# Reshaping an antibody interface on a DUF5675 protein

The starting design was an antibody Fv set against a DUF5675 family protein from Cyclobacteriaceae, on a surface made of both strands and helices. All structures, and the effect of each mutation, came from computational prediction rather than measurement.

Target sequence: MKLLMKREYGTHVTRGEISLYGKLLCKTLEPSVSSESIPCPEGLYRLECEYDENSGWHLYFEADDRRIKIRYNSVSAAKDCIVPVTCFKESMPLFTRLACRKLTDRLMDCMEEGEEVWLEIYSKSKPSTQIRWKLNPQNTLQAQEG

Starting design: VH: QVQLQESGPGLVKPSETLSLTCTVSGFTSKSLAIHWVRQAPGKGLEWLGVIHNSGRTKYNTPFTSRLTISVDTSKNQFSLKLSSVTAADTAVYYCARQRLNYLLHWGQGTLVTVSS VL: EIVLTQSPDFQSVTPKEKVTITCRASQSVDDDLHWYQQKPDQSPKLLIKHASTLLSGIPSRFSGSGSGTDFTLTINSLEAEDAATYYCQQGYTSSYTFGQGTKLEIK

Structure prediction before any mutation:
């Protein structure tokens, strides 16, 4: 299965939406492209699940030399994270713990049935500033053409 | 589907070591956490411990001196050994797979009777 | 150690009636409290996760509520197949604990 994550790059934060077959699953929060820890490059990534003492069970993927976690964070974007969000009210992300648990449970069901789960990250409006990403063949955007 | 199956001898003599194996199938994740839970006849569920496929373990405090949980990742097999058993260790032993912080998939359980 | 105390230990219930089972934790477990059903000679089966979230395929007559230390499992119109023992479990710490169980029988 392949999830689509549409990014919108903002001045202070990068917001997004994850969908499956046209249906919205959750919104997302990532750092801005101006931050010290910029979002990972756009591209296609294979999702995996792991356990650690600090994050518990969580989804992740490898983006070059970075491990990007899809995990709960209380109210802000976090380094090397995609934070699931149920909704925004007055720019405040709401119910991020719930959004993260729902997404993780759903995707773990698919992975346990033996299905590979992929995340394609794209945007319709690229940032105007030069991004410090390194591109490699594995992270090249596939089927992102409009 | 994820499936768990306990196996081992149904009868163990007092003072000997109870040894069980849980075989996990239908799962391809690199991260796996297996719990052992037992239930004495007519009694409630008792958590014994957990092992992650990295080999990291946590044991219920009363069992720390007698319990060993281990993993053979090449076979997706998880083992339980309980030493110095008595009649109080007679129970159905379950293995169960952790999802987040709850137990989603359970084996059928295997009865172990400690008797002379 | 977090101790979970269920009430009642046993209840004999008429079909179609509402059943309420409680679970009290010795300290706060936030919403990391889960409910299992165990029928005779069967393995436990997860019904409700995180206090109130029903698993897929579980009948809507089951519901859960609570947070912190006080939790409730409700069966709004008891069916004969609901005769079983019910357990709460906390996953707030890495050392899981179960309540002592609540056995439901049909009158």
């Amino acid at each position: 299965m392949k999830l689509l994550m549409k990014r919108e790059y903002g001045t202070h934060v990068t917001r997004g939406e994850i969908s499956l077959y046209g249906k919205l699953l959750c919104k997302t929060l990532e750092p801005s492209v101006s931050s010290e820890s910029i979002p990972c490059p756009e591209g296609l990534y294979r999702l995996e699940c792991e356990y650690d003492e600090n994050s518990g069970w969580h989804l992740y993927f490898e983006a070059d030399d970075r491990r990007i976690k899809i995990r709960y964070n209380s109210v802000s974007a976090a380094k090397d994270c995609i934070v699931p969000v149920t909704c925004f009210k007055e720019s405040m992300p709401l119910f991020t713990r719930l959004a993260c648990r729902k997404l993780t449970d759903r995707l773990m069901d698919c992975m346990e049935e033996g299905e590979e789960v992929w995340l394609e990250i794209y945007s319709k409006s690229k940032p105007s500033t030069q991004i410090r990403w390194k591109l490699n063949p594995q992270n090249t955007l596939q089927a992102q053409e409009g | 589907q994820v499936q768990l199956q306990e196996s081992g001898p149904g009868l163990v003599k007092p003072s000997e070591t109870l040894s069980l194996t849980c075989t996990v199938s239908g799962f391809t994740s690199k991260s796996l956490a297996i719990h052992w839970v037992r239930q004495a006849p007519g009694k409630g569920l008792e958590w014994l411990g957990v092992i992650h496929n990295s080999g990291r373990t946590k044991y219920n405090t009363p069992f720390t001196s007698r319990l060993t949980i281990s993993v053979d990742t090449s076979k997706n097999q998880f083992s339980l050994k309980l030493s110095s058993v008595t009649a109080a260790d007679t129970a159905v032993y379950y293995c169960a797979r952790q999802r987040l912080n709850y137990l989603l998939h359970w084996g059928q359980g295997t009865l172990v009777t400690v008797s002379s | 150690e977090i101790v979970l105390t269920q009430s009642p230990d046993f209840q004999s219930v008429t079909p179609k009636e509402k059943v309420t089972i409680t679970c009290r934790a010795s300290q706060s477990v936030d919403d990391d409290l889960h409910w299992y059903q165990q029928k005779p000679d069967q393995s436990p089966k997860l019904l409700i996760k995180h206090a109130s979230t029903l698993l897929s395929g579980i009948p809507s007559r089951f519901s859960g509520s609570g947070s912190g230390t006080d939790f409730t499992l409700t069966i709004n119109s008891l069916e004969a197949e609901d005769a079983a023992t019910y357990y709460c479990q906390q996953g707030y710490t890495s050392s899981y604990t179960f309540g002592q169980g609540t056995k439901l029988e049909i009158k």

Residues are numbered sequentially along each chain, not by an antibody scheme. The heavy-chain loops CDR-H1 and CDR-H2 lay along the target's stretch from Glu48 to Trp57. CDR-H3 reached target Trp57 and a helical face bearing Asp105, Met108, Asp109 and Glu112. Light-chain Asp31 and Asp32 met a basic patch formed by target Arg97 and Arg101, while light-chain Lys49 paired with target Asp105.

## The heavy-chain loops across strand and helix

The first design put leucine in place of heavy-chain Ala33 and serine in place of heavy-chain Arg56. The alanine had only grazed target Trp57, and the arginine had formed a salt bridge with target Glu53. This design outperformed the start in silico by a wide margin and became the running best. Leu33 lay against target Tyr51 and Trp57, Ser56 hydrogen-bonded to Glu53, and heavy-chain Phe27 lost contact with target Glu112. Covering the aromatic rings with a larger nonpolar side chain plausibly helped, though the two mutations were not tested apart.

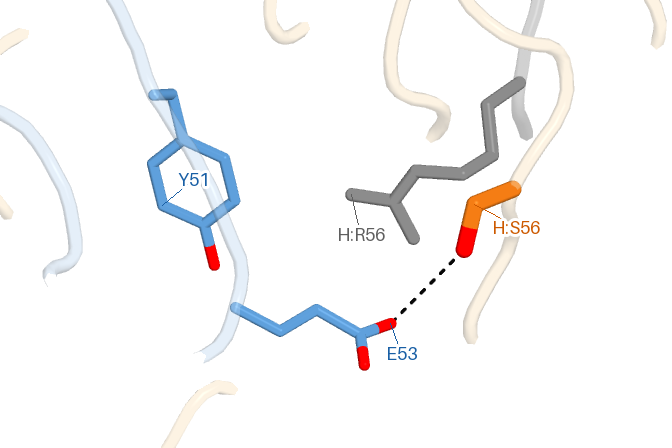
Serine in place of heavy-chain Arg56 near target Tyr51 and Glu53, with the old side chain gray, the new one orange and target residues blue. The close-ups each come from a single predicted structure, whose polar contacts are dashed; some don't hold up in repeat predictions, and the text doesn't count them.

Next came lysine in place of heavy-chain Arg99. The arginine had formed salt bridges with target Asp105, Asp109 and Glu112, hydrogen-bonded to the Asp105 backbone and rested on Met108. The design underperformed the running best in silico. Lysine kept most of these partners but lost Glu112 and the backbone bond, suggesting that a matching charge could not replace the reach of arginine's broad guanidinium group.

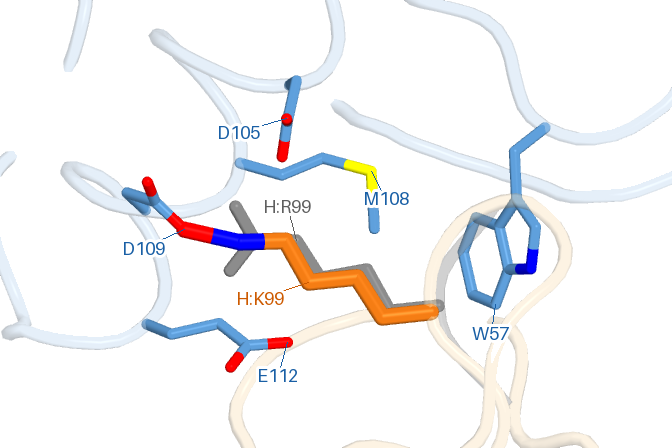
Lysine in place of heavy-chain Arg99, with target Asp105, Met108, Asp109 and Glu112.

Alanine was then tried in place of heavy-chain Ser31, which in the running best touched target Glu50, Tyr51 and Trp57 and hydrogen-bonded to the Tyr51 backbone. In silico, it underperformed. Alanine retained only the Trp57 contact, so removing the hydroxyl probably cost the loop an attachment to the strand.

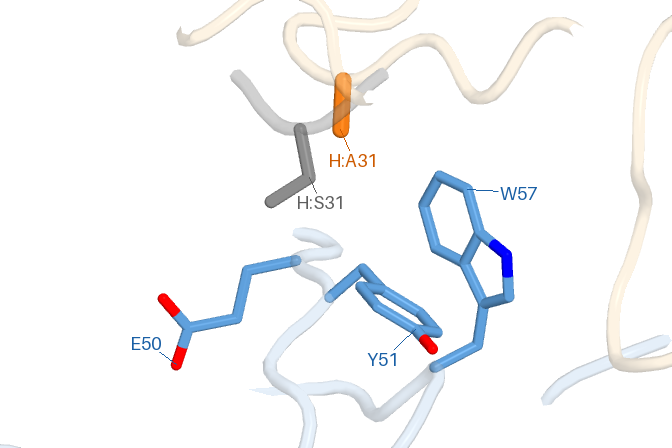
Alanine in place of heavy-chain Ser31, beside target Glu50, Tyr51 and Trp57.

Another design put histidine in place of heavy-chain Ser31, the same partner of the target's Tyr51 backbone. It too underperformed the running best, and serine stayed. Histidine still touched target Glu50, Tyr51 and Trp57, and heavy-chain Arg99 added packing against target Glu112, but the bond to the strand was gone. Contact alone apparently did not make up for it.

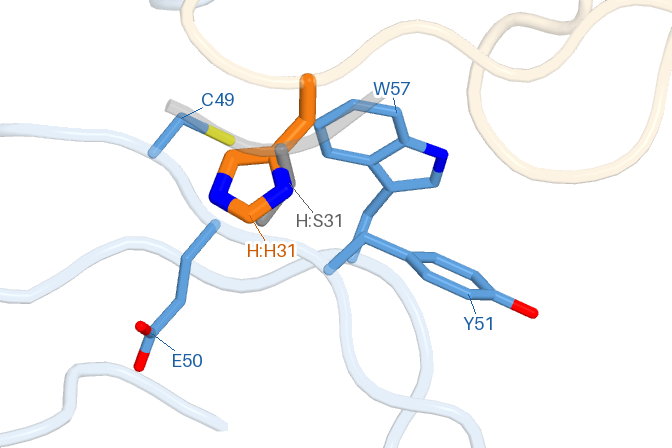
Histidine in place of heavy-chain Ser31, with target Cys49, Glu50, Tyr51 and Trp57.

## CDR-H1 and the surface around target Trp57

The next design had phenylalanine in place of heavy-chain Ser29, which had made only glancing contact with target Cys49 and Trp57. It outperformed the running best in silico and took its place. The ring settled against target Cys49, Trp57, Met108, Met111 and Glu112. Nearby, heavy-chain Thr28 gained contact with target Glu112, and heavy-chain Leu100 with target Met108. The likely benefit was burial of a largely nonpolar patch between strand and helix that serine was too small to cover.

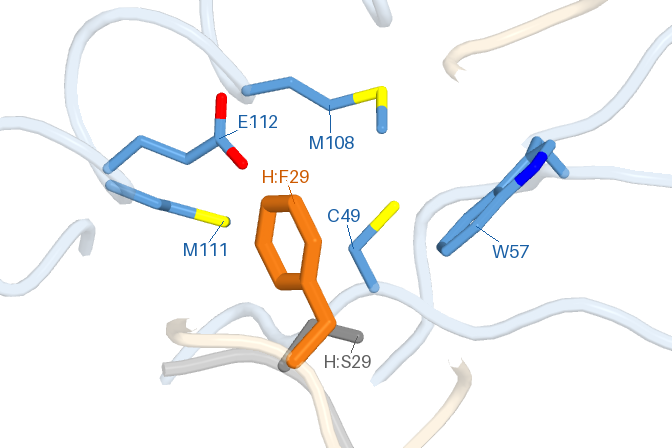
Phenylalanine in place of heavy-chain Ser29, with target Cys49, Trp57, Met108, Met111 and Glu112.

Threonine in place of heavy-chain Ser31 was then combined with tryptophan in place of heavy-chain Leu33. Both old residues had touched target Tyr51 and Trp57, with the serine also bonding to the backbone. The pair underperformed heavily in silico. The new side chains still reached those rings, but position 31 lost its hydrogen bond and its contact with target Glu50, and heavy-chain His52 came away from Tyr51. Added bulk may have crowded the site, although neither mutation could be blamed alone.

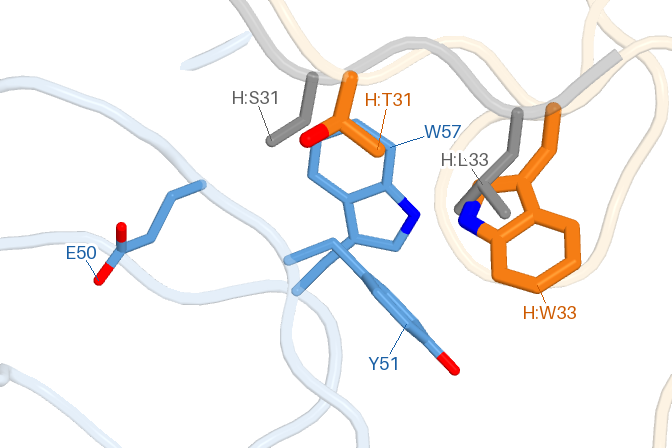
Threonine and tryptophan in place of heavy-chain Ser31 and Leu33, with target Glu50, Tyr51 and Trp57.

Another pair placed valine at heavy-chain Thr28 and aspartate at heavy-chain Phe29. The threonine had leaned on target Met111 and Glu112, beside the patch covered by the phenylalanine. This design underperformed the running best. Valine made no lasting contact, aspartate sat close to the like charge of Glu112, and heavy-chain Leu100 left target Met108. Lost packing and charge repulsion probably both contributed.

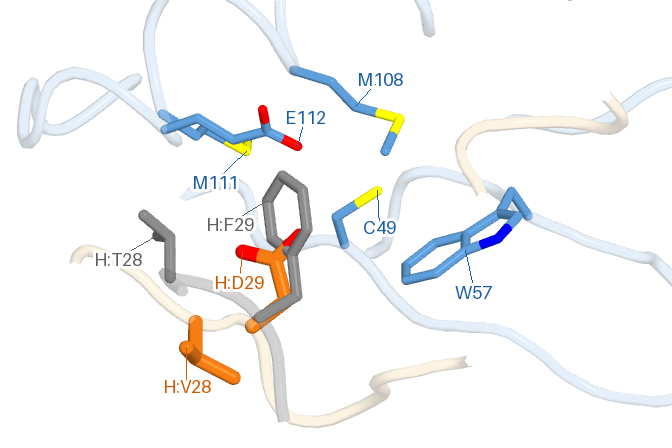
Valine and aspartate in place of heavy-chain Thr28 and Phe29, with target Trp57, Met108, Met111 and Glu112.

## CDR-H3 and the surrounding loops

Glycines went in place of heavy-chain Arg99 and Tyr102. The arginine had engaged the target's acidic helical face, and the tyrosine had hydrogen-bonded to target Asp105. In silico, the design underperformed by a large margin. Gly99 made a backbone hydrogen bond to target Trp57, Gly102 had no stable partner, and heavy-chain Thr28, Phe29 and His52 all lost some packing. Light-chain Lys49 gained a salt bridge to target Asp109, evidently too little to compensate. Stripping both side chains may have loosened the loop as well as removing their contacts.

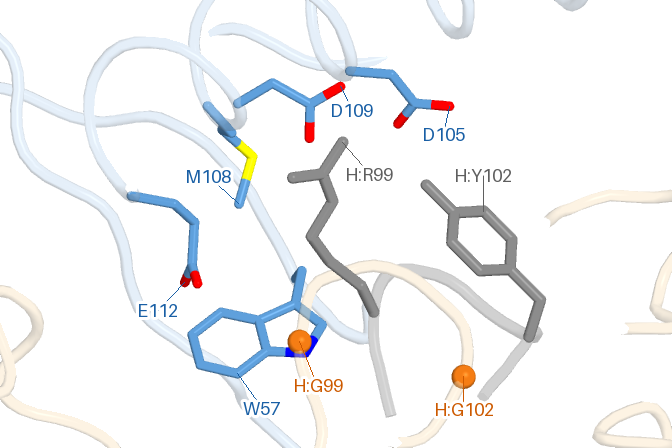
Glycines in place of heavy-chain Arg99 and Tyr102, with target Trp57, Asp105, Met108, Asp109 and Glu112.

A design spanning both chains put glycine in place of heavy-chain Ser31 and asparagine in place of light-chain Asp31. The serine had bonded to the target's Tyr51 backbone, and the aspartate had formed salt bridges with target Arg97 and Arg101. The combination underperformed the running best. Glycine hardly reached the target, and asparagine kept just a hydrogen bond to Arg101. Heavy-chain Lys30 gained a backbone bond with Tyr51 but approached the like charge of target Arg67. Losses on either chain could explain the result.

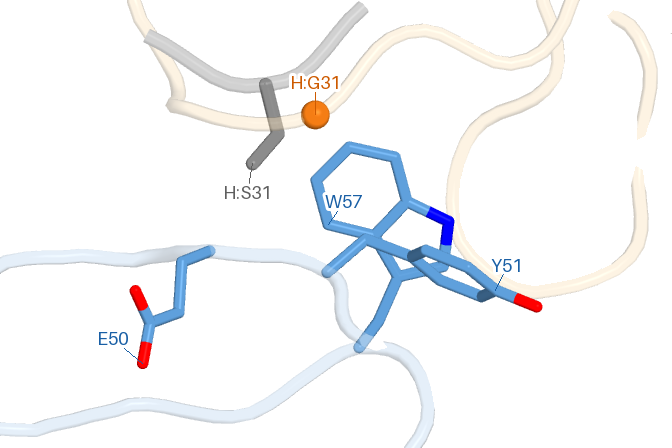
Glycine in place of heavy-chain Ser31, near target Glu50, Tyr51 and Trp57.

Glutamate was next tried in place of heavy-chain His52, which had rested against target Tyr51. The design ran about level with the running best in silico and was not carried forward. Glutamate lay against the same tyrosine, suggesting that this contact did not require a ring.

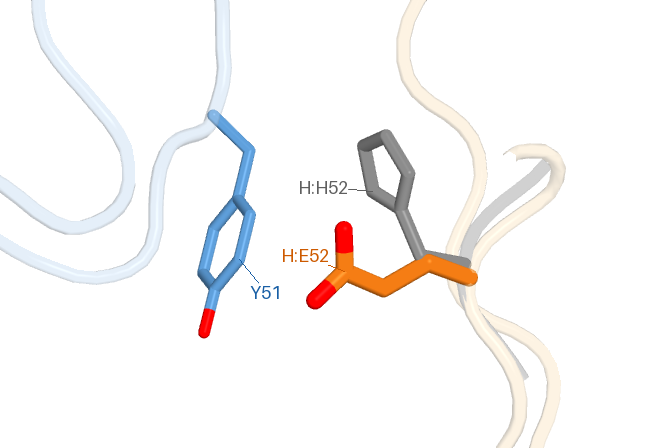
Glutamate in place of heavy-chain His52, next to target Tyr51.

Then came leucine in place of heavy-chain Arg99, the salt-bridge partner of target Asp105, Asp109 and Glu112. It performed about as well as the running best, which kept its arginine. Leucine packed against target Trp57, Met108 and Glu112, while heavy-chain Thr28 gained a hydrogen bond to Glu112 and light-chain Asp32 lost its salt bridge to target Arg97. Nonpolar packing seemed to offset the missing charge pairs. Lysine may have fallen short because it offered neither this packing nor arginine's full polar network.

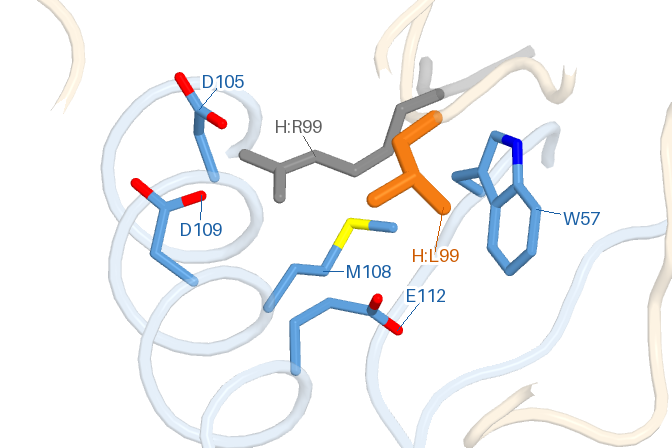
Leucine in place of heavy-chain Arg99, with target Trp57, Asp105, Met108, Asp109 and Glu112.

One position along, alanine went in place of heavy-chain Leu100, which had nestled against target Trp57, Asp105 and Met108. This mutation underperformed in silico. Alanine only brushed Trp57 and Asp105, probably leaving a gap that leucine had filled.

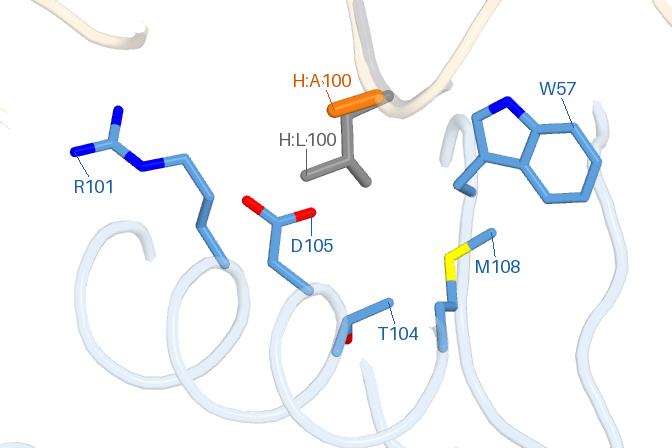
Alanine in place of heavy-chain Leu100, with target Trp57, Arg101, Thr104, Asp105 and Met108.

## CDR-H1 and CDR-H3 together

Glutamine in place of heavy-chain Ser31 was paired with phenylalanine in place of heavy-chain Tyr102. The old residues had hydrogen-bonded to the target's Tyr51 backbone and Asp105, respectively. The design roughly matched the running best in silico, and neither mutation was kept. Glutamine preserved the backbone bond, whereas phenylalanine scarcely met Asp105. This fitted the idea that hydrogen bonding mattered more than small size at position 31. The tyrosine hydroxyl may have been dispensable, unless the two effects cancelled.

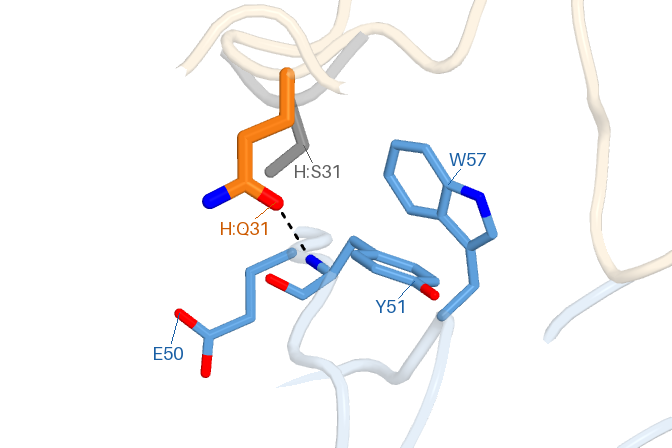
Glutamine in place of heavy-chain Ser31, with target Glu50, Tyr51 and Trp57.

Valine in place of heavy-chain Thr28 was also combined with glutamate in place of heavy-chain Asn101. The threonine had touched target Met111 and Glu112, while the asparagine had only skimmed target Arg97. Performance in silico was essentially unchanged, so the running best stood. Valine kept contact with Glu112, and glutamate lay at the fringe of target Arg101 without forming a salt bridge. Valine's being tolerated here hinted that the aspartate at heavy-chain position 29 had caused the earlier pair's decline.

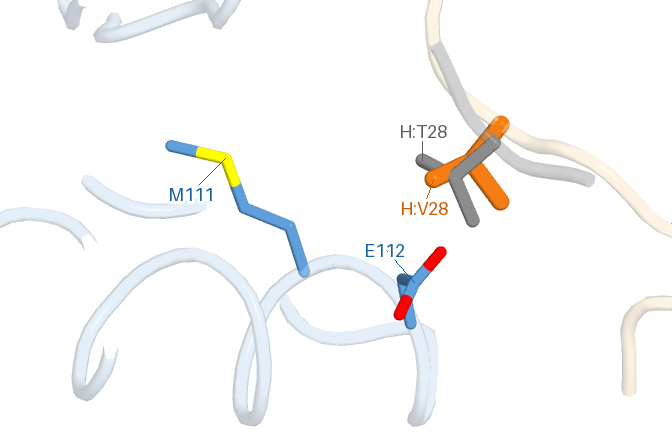
Valine in place of heavy-chain Thr28, beside target Met111 and Glu112.

## The whole interface

The overall best design carried phenylalanine in place of Ser29, leucine in place of Ala33 and serine in place of Arg56, all in the heavy chain. It far outperformed the start in silico, and its interface was predicted with confidence.

Final design: VH: QVQLQESGPGLVKPSETLSLTCTVSGFTFKSLLIHWVRQAPGKGLEWLGVIHNSGSTKYNTPFTSRLTISVDTSKNQFSLKLSSVTAADTAVYYCARQRLNYLLHWGQGTLVTVSS VL: EIVLTQSPDFQSVTPKEKVTITCRASQSVDDDLHWYQQKPDQSPKLLIKHASTLLSGIPSRFSGSGSGTDFTLTINSLEAEDAATYYCQQGYTSSYTFGQGTKLEIK

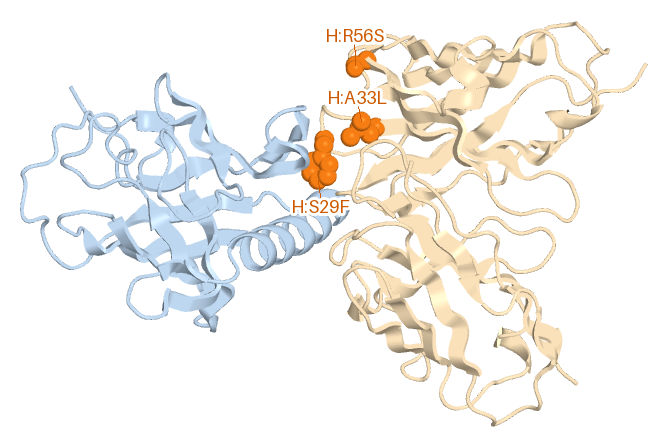
The final complex, with the target pale blue, the antibody pale orange and the side chains that differ from the start as orange spheres.

The predictions favored nonpolar cover for the target surface around Tyr51, Trp57, Met108 and Met111. In the heavy chain, that meant a large hydrophobic side chain such as phenylalanine at position 29, with leucines at 33 and 100. At heavy-chain position 31 they favored a hydrogen bond to the target's Tyr51 backbone, which serine or glutamine supplied. Heavy-chain position 99 suited either arginine, pairing with the acidic helix, or leucine, packing beside it. The best design also kept light-chain aspartates opposite target Arg97 and Arg101, though their contribution was never isolated. Heavy-chain positions 28, 52, 101 and 102 appeared to allow some variation.

The heavy-chain changes that the predictions disfavored were losing the hydrogen bond at 31, lysine at 99 and a short side chain at 100. On the less direct evidence of paired mutations, they also argued against an acid at 29, tryptophan at 33 and glycines at both 99 and 102.